# Design review: a minibinder against prephenate dehydrogenase

The target was prephenate dehydrogenase from Alteromonadales, possibly a single domain of it.

Target sequence: MSKESVLKLLQENVKIIYHQAVDADKVLAHLHNKKENSFTHIFKEQSAFKNHSSTFLPYVEELAADLQAIQTEDDTQYKRLLPSIIVKIELLFKTLNAFKTQIKD

Starting sequence of the 94-residue minibinder: PSEEESERLYERFAELLTRSLELHDENIRLLAAHSPENPAGAAEAAEGDPAIAGTAAGQPRRMTPEEKREVQRRHREIAELLAEILRLLRELDQ

All structures and binding changes described here were predicted by a computational model, and none was measured.

## Round 1: Ala79Gln

Ala79, in binder helix 4, was replaced with glutamine. Its contacts were unknown, because the starting design could not be placed reliably on the target. The mutation was computed to be strongly favorable, and the variant became the baseline, the design on which further mutations were made. Gln79 formed a hydrogen bond to the backbone of target Glu90. Its longer, polar side chain probably helped settle the helix in a way that a methyl group could not.

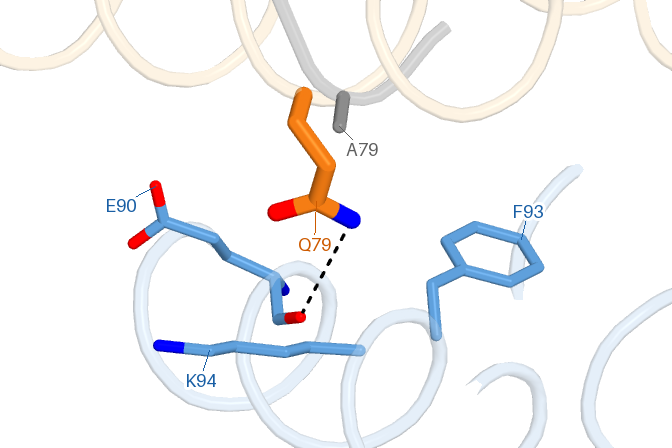
Ala79Gln near target Glu90, Phe93 and Lys94, with the old side chain in gray, the new one in orange and target residues in blue. Only one of the repeated predictions is pictured each time, with dashes for its possible hydrogen bonds; the text follows the consensus of the predictions, so the two can differ.

## Round 2: Ala14Met

In binder helix 1, Ala14 lightly brushed target Ser5, Val6 and Leu9. Methionine here was computed to be strongly unfavorable, and the baseline stood. The variant had no reliable binding arrangement, so its contacts could not be read. A long side chain may have been hard to fit where the two helices approached each other.

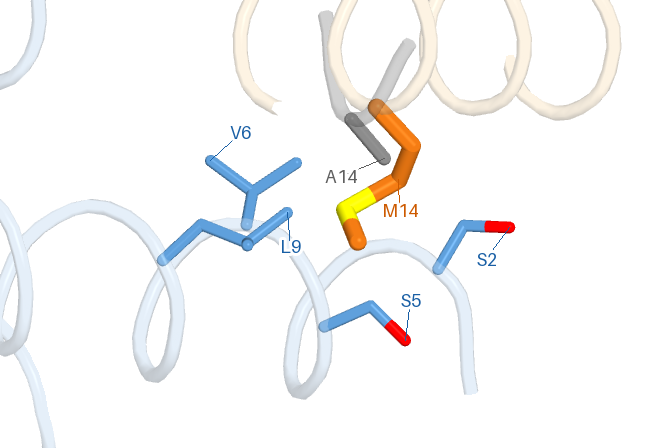
Ala14Met, with the variant laid onto the earlier design's pose, beside target Ser2, Ser5, Val6 and Leu9.

## Round 3: Tyr10Leu

Leucine replaced Tyr10 of binder helix 1, which rested against target Ser2, Lys3 and Tyr78. The change was computed to be highly unfavorable and was dropped. Leu10 touched target Ser2, Val6 and Tyr78 but no longer Lys3, and binder Glu7 lost its hydrogen bond to target Ser2. A purely nonpolar side chain may have suited this partly polar patch poorly.

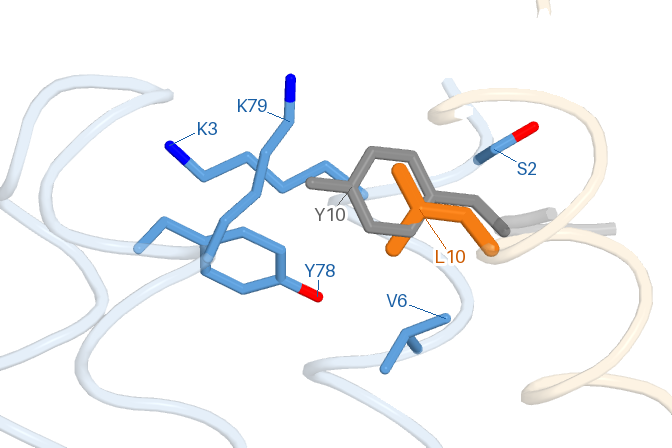
Tyr10Leu among target Ser2, Lys3, Val6, Tyr78 and Lys79.

## Round 4: Gln72Gly

Gln72, in binder helix 4, was hydrogen-bonded to target Asn97. Its mutation to glycine was computed to be unfavorable, so glutamine stayed. Gly72 made no lasting target contact. The bond from binder Gln79 to the target Glu90 backbone also disappeared, as did packing between binder Leu82 and target Ile86. Losing the amide probably mattered, and glycine's flexibility may also have loosened the helix.

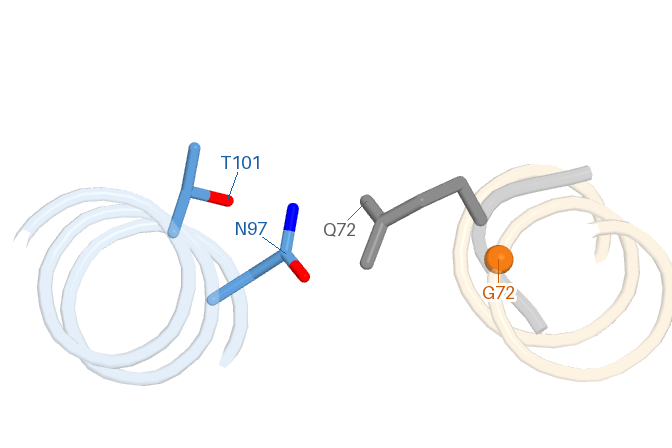
Gln72Gly opposite target Asn97 and Thr101.

## Round 5: Ser6Gln

Ser6 of binder helix 1, which formed a hydrogen bond with target Lys79, was lengthened to glutamine. The computed effect was about neutral, and the baseline was kept. Gln6 only grazed Lys79, suggesting that the original bond contributed little, as is common where water can supply alternative partners.

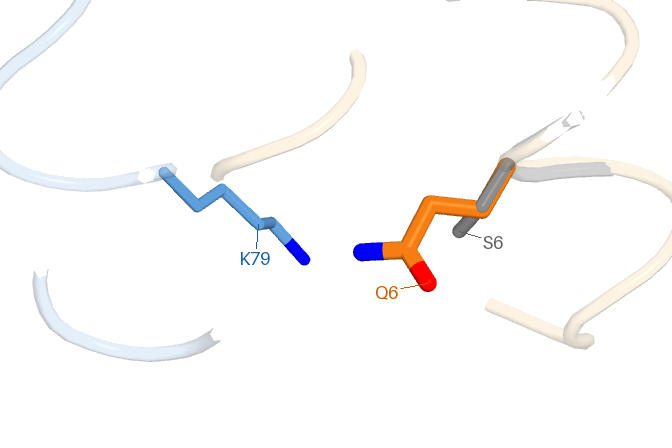
Ser6Gln next to target Lys79.

## Round 6: Ala83Val

Ala83, in binder helix 4, made only faint contact with target Glu90. Valine was computed to be unfavorable and was not retained. Val83 touched Glu90 just as faintly, but other contacts shifted. Binder Gln79 traded its bond to the target Glu90 backbone for one to the side chain and leaned on target Lys94, while binder Ile78 met target Phe93. Hydrogen bonds from binder Ser6 to target Lys79 and from binder Gln72 to target Asn97 were lost. Valine, branched and less suited to helices, may have altered how helix 4 sat.

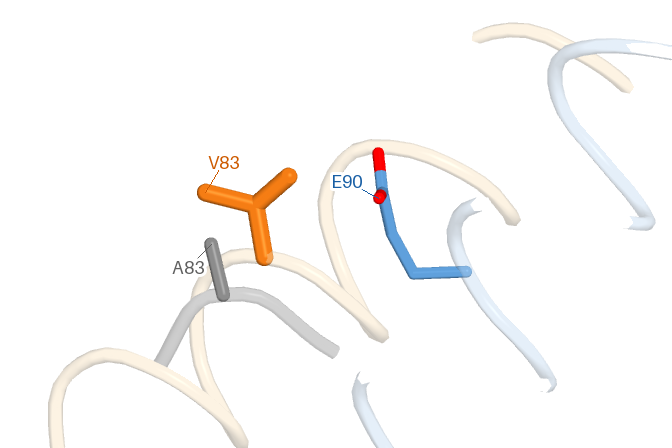
Ala83Val beside target Glu90.

## Round 7: Leu21Ala

Leu21 of binder helix 1 lay against target Leu9, Glu12 and Asn13. Trimming it to alanine was computed to be strongly unfavorable, and leucine was kept. The model could no longer position the binder with confidence. Leucine's bulk likely provided nonpolar packing that helped hold helix 1 along the target.

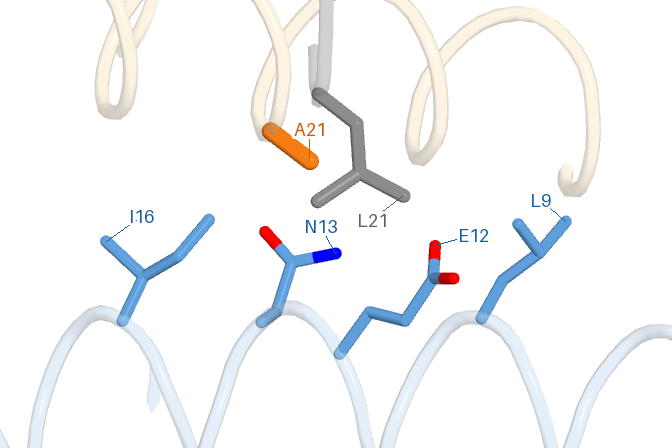
Leu21Ala facing target Leu9, Glu12, Asn13 and Ile16.

## Round 8: Gln72Ser

Serine took the place of binder Gln72, the helix 4 hydrogen-bond partner of target Asn97. This was computed to be unfavorable, leaving the baseline unchanged. Ser72 had no persistent target contact, probably because it was too short. Binder His75 bonded to Asn97 instead, and binder Ile78 and Gln79 settled against target Phe93 and Lys94, respectively, but these gains apparently did not compensate.

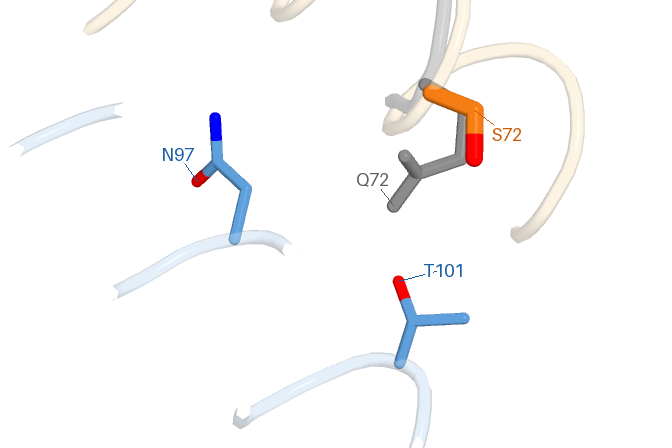
Gln72Ser with target Asn97 and Thr101.

## Round 9: Ala14Glu

Binder Ala14, at the edge of contact with target Ser5, Val6 and Leu9, was changed to glutamate. The mutation was computed to be unfavorable and was set aside. Glu14 pressed against target Ser5 and Leu9, while binder Glu7 lost its bond to target Ser2. Together with the methionine result, this suggested that this spot on helix 1 preferred a small residue to a long one, charged or not.

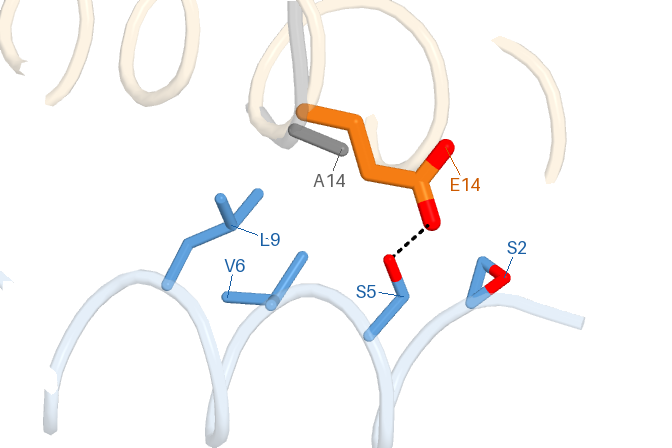
Ala14Glu alongside target Ser2, Ser5, Val6 and Leu9.

## Round 10: Ser20Thr

Ser20, in binder helix 1, only just reached target Asn13. Threonine was computed to be favorable and joined Gln79 in the baseline. Thr20 formed a hydrogen bond with Asn13. Both serine and threonine carry a hydroxyl, so the added methyl group probably helped by orienting it toward the target's amide.

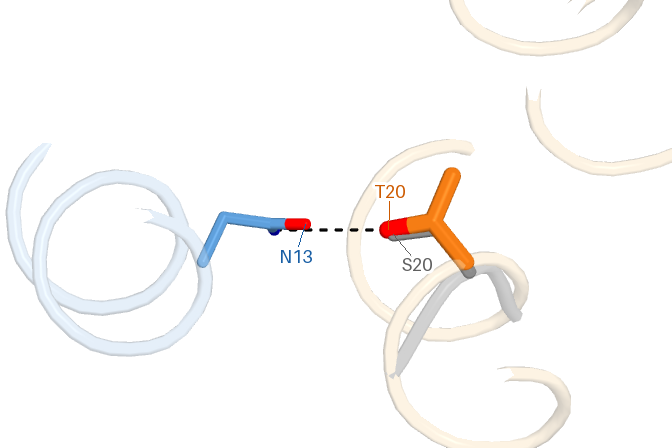
Ser20Thr beside target Asn13.

## Round 11: His24Asn

His24 of binder helix 1 sat against target Ile16 and Phe93. Exchanging it for asparagine was computed to be unfavorable, and histidine remained. Asn24 kept both neighbors, but the hydrogen bonds from binder Ser6 to target Lys79 and from binder Thr20 to target Asn13 vanished. The smaller amide may have filled the space less well than the ring, letting the helix shift.

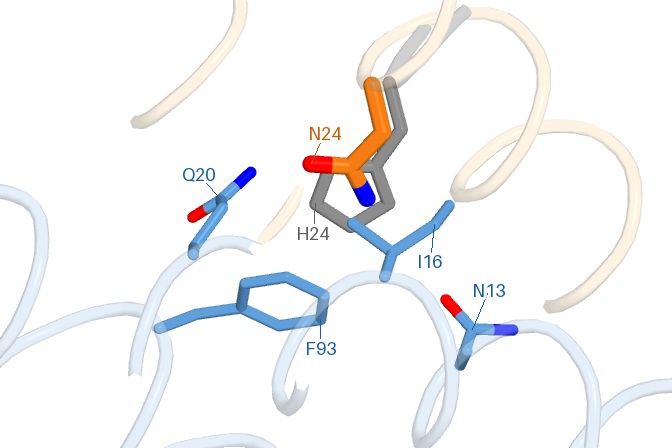
His24Asn near target Asn13, Ile16, Gln20 and Phe93.

## Round 12: Gln72Arg

Arginine was substituted for binder Gln72, whose amide linked helix 4 to target Asn97. The variant was computed to be unfavorable and was discarded. Despite its length, Arg72 found no stable partner on the target. Glycine, serine and arginine had all given up this position's bond to Asn97, which pointed to a need for glutamine's particular reach and neutral amide.

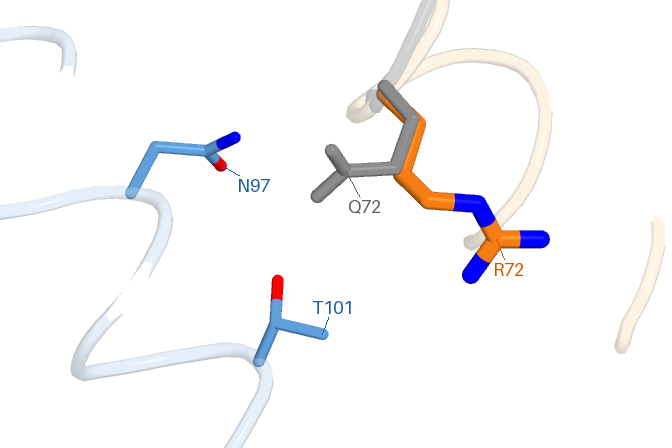
Gln72Arg across from target Asn97 and Thr101.

## Round 13: Ile85Tyr

Ile85, in binder helix 4, made nonpolar contact with target Ile86. Tyrosine at this position was computed to be highly unfavorable and was not adopted. No dependable arrangement of the complex emerged, so contacts could not explain the result. One possibility was that tyrosine's hydroxyl would have been buried in a hydrophobic site without a partner.

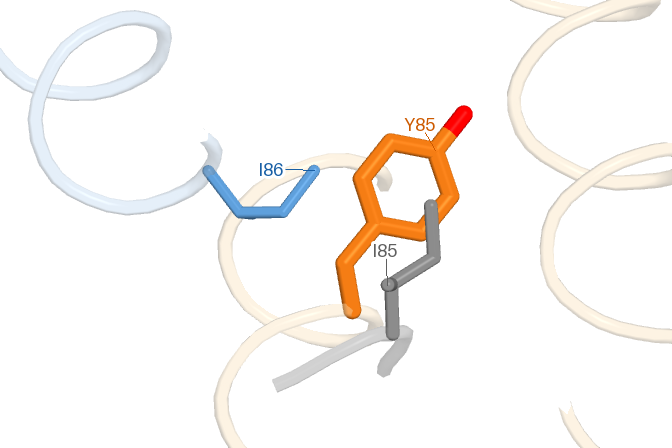
Ile85Tyr next to target Ile86.

## Round 14: Glu11Asn

Glu11 of binder helix 1, in glancing contact with target Ser2, became asparagine. The change was computed to be essentially neutral and was not carried forward. Asn11 formed a hydrogen bond with Ser2, and binder His24 gained one with target Asn13. These bonds may have done little more than replace bonds to water.

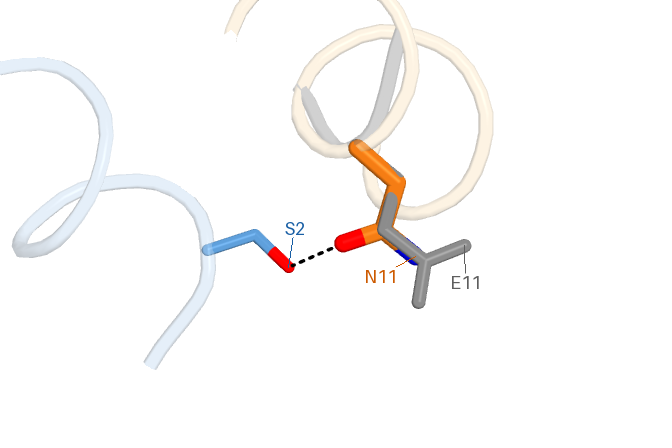
Glu11Asn near target Ser2.

## Round 15: His24Val

Valine replaced binder His24, whose ring extended from helix 1 to meet target Ile16 and Phe93. The computed effect was strongly unfavorable, and the baseline held. The variant could not be placed with any certainty. Given the asparagine result as well, the site seemed to favor histidine's flat ring over smaller side chains, whether polar or hydrophobic.

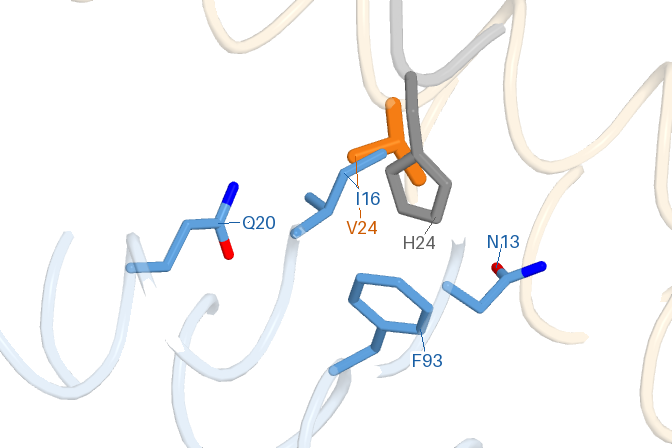
His24Val among target Asn13, Ile16, Gln20 and Phe93.

## Round 16: Leu89Ala

Leu89, near the end of binder helix 4, rested on target Leu82 and Pro83. Shortening it to alanine was computed to be favorable, and Ala89 entered the baseline. It kept both contacts. Binder Phe13 now reached target Val6 and Ile86, and binder His24 bonded to target Asn13. Meanwhile, binder Gln79 lost its bond to the target Glu90 backbone, and binder Leu82 left target Ile86. Removing bulk plausibly allowed the helices to reseat, bringing Phe13 onto the hydrophobic surface.

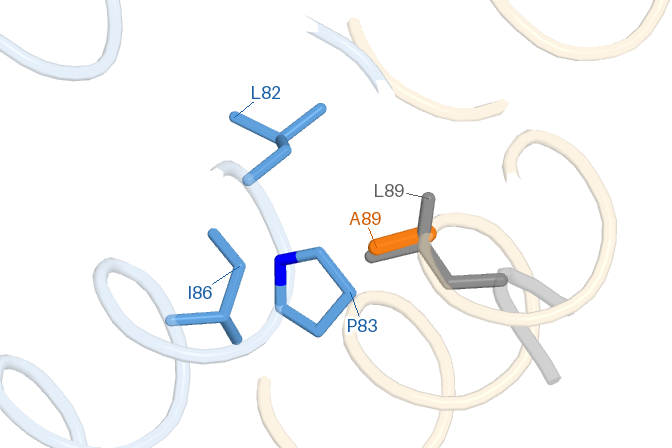
Leu89Ala facing target Leu82, Pro83 and Ile86.

## Round 17: Ile85Phe

Ile85 of binder helix 4, which leaned on target Ile86, was mutated to phenylalanine. This was computed to make little difference, so isoleucine stayed. Phe85 touched target Leu10, Leu82 and Ile86. However, binder Phe13 lost target Ile86, and binder Ser6 and Tyr10 lost their interactions with target Lys79, so gains and losses may have canceled. The contrast with tyrosine was consistent with a cost for the hydroxyl, although the baseline had since acquired Ala89.

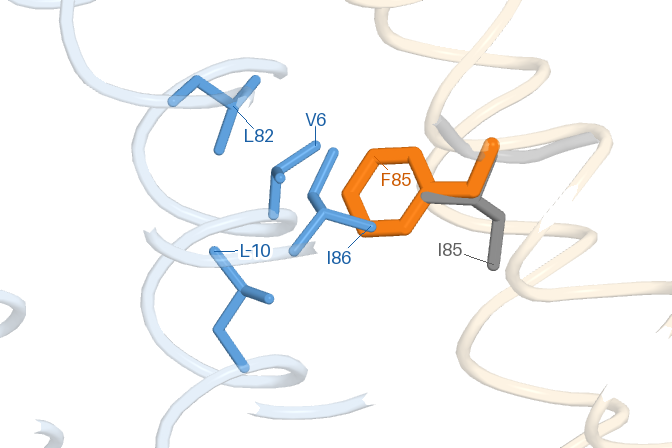
Ile85Phe with target Val6, Leu10, Leu82 and Ile86.

## Round 18: Pro60Tyr

Pro60, in binder helix 3, had no consistent contact with the target. Tyrosine was computed to be favorable and was added to the baseline. Tyr60 lay against target Lys100 and Thr101. In the nearby binder loop, Asp49 gained a hydrogen bond to target His30 and a salt bridge with target Lys34, and Ala51 also met His30. Binder Leu21 lost contact with target Leu9, and binder His75 lost a bond to target Asn97. The benefit could have come from the ring's packing, from relieving proline's backbone constraint, or from both.

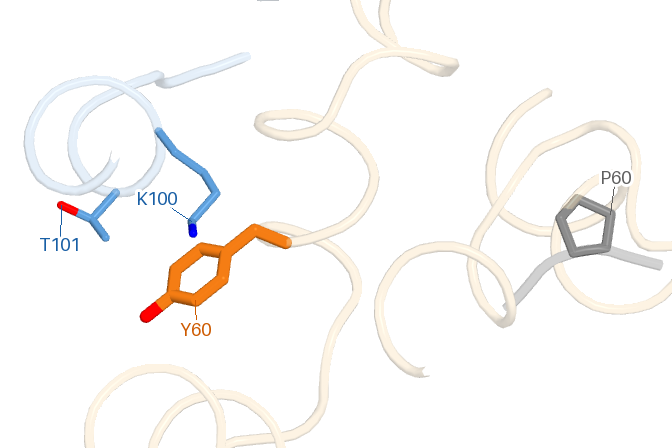
Pro60Tyr, with the old binder laid onto the new pose, near target Lys100 and Thr101.

## Round 19: Tyr10Glu

Glutamate replaced Tyr10 of binder helix 1, which by then contacted target Ser2, Lys3, Val6, Tyr78 and Lys79. The mutation was computed to be roughly neutral, and tyrosine was retained. Glu10 merely skimmed target Lys3, Val6 and Tyr78, and binder Leu17 lost contact with target Val6. Attraction to the nearby lysines, unavailable to leucine, may have offset the lost packing, though the two substitutions were made on different baselines.

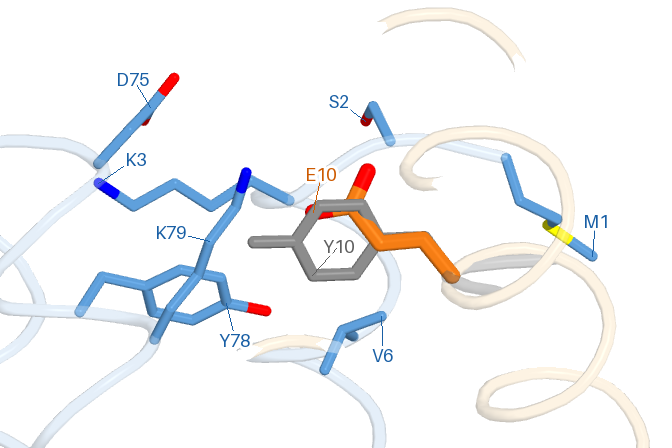
Tyr10Glu among target Met1, Ser2, Lys3, Val6, Asp75, Tyr78 and Lys79.

## The final design and the target's preferences

The best design was the baseline from round 18, carrying Ser20Thr/Pro60Tyr/Ala79Gln/Leu89Ala. Relative to the start, it was computed to be strongly favorable, and its interface was predicted with confidence.

Final sequence: PSEEESERLYERFAELLTRTLELHDENIRLLAAHSPENPAGAAEAAEGDPAIAGTAAGQYRRMTPEEKREVQRRHREIQELLAEILRLARELDQ

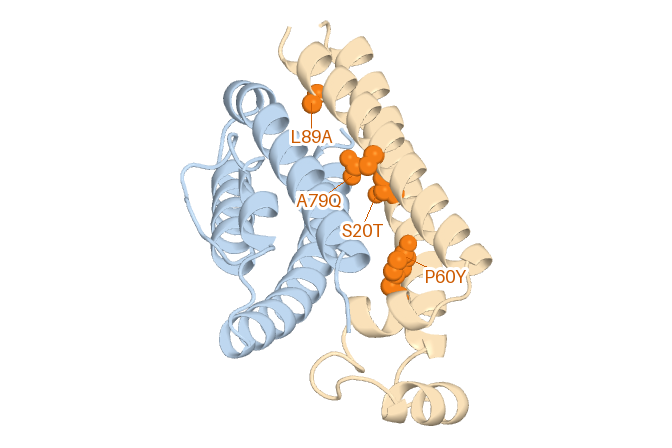
The whole final complex, with the target in pale blue, the binder in pale orange and the side chains that differ from the start as orange spheres.

The predictions favored a hydrophobic center built from binder helices 1 and 4. Binder Phe13 and Leu17 together covered target Val6, Leu9, Leu10, Leu82 and Ile86, while binder Leu82, Ile85 and Leu86 lay along the target helix from Pro83 to Glu90. Of these binder residues, only Ile85 was varied, and it tolerated phenylalanine. Side-chain size mattered around this center, where the model preferred leucine at binder position 21, the histidine ring at 24 and alanine at 14 and 89.

Among polar residues, the predictions favored binder Thr20 facing target Asn13 and binder Gln72 facing target Asn97. Binder Gln79 brought a large computed gain, although its bond to the target Glu90 backbone was absent from the final complex. Tyrosine was preferred to proline at binder position 60, where it met target Lys100 and Thr101 and came with loop contacts to target His30 and Lys34. Binder positions 6 and 11 accepted the polar swaps tried, and position 10 accepted tyrosine or glutamate.

On the binder, the predictions argued against long side chains at 14, smaller ones at 21 or 24, leucine at 10, valine at 83, tyrosine at 85 and every replacement tried for Gln72. Added contacts did not reliably improve predicted binding, so each side chain was best judged by its effect on the whole interface.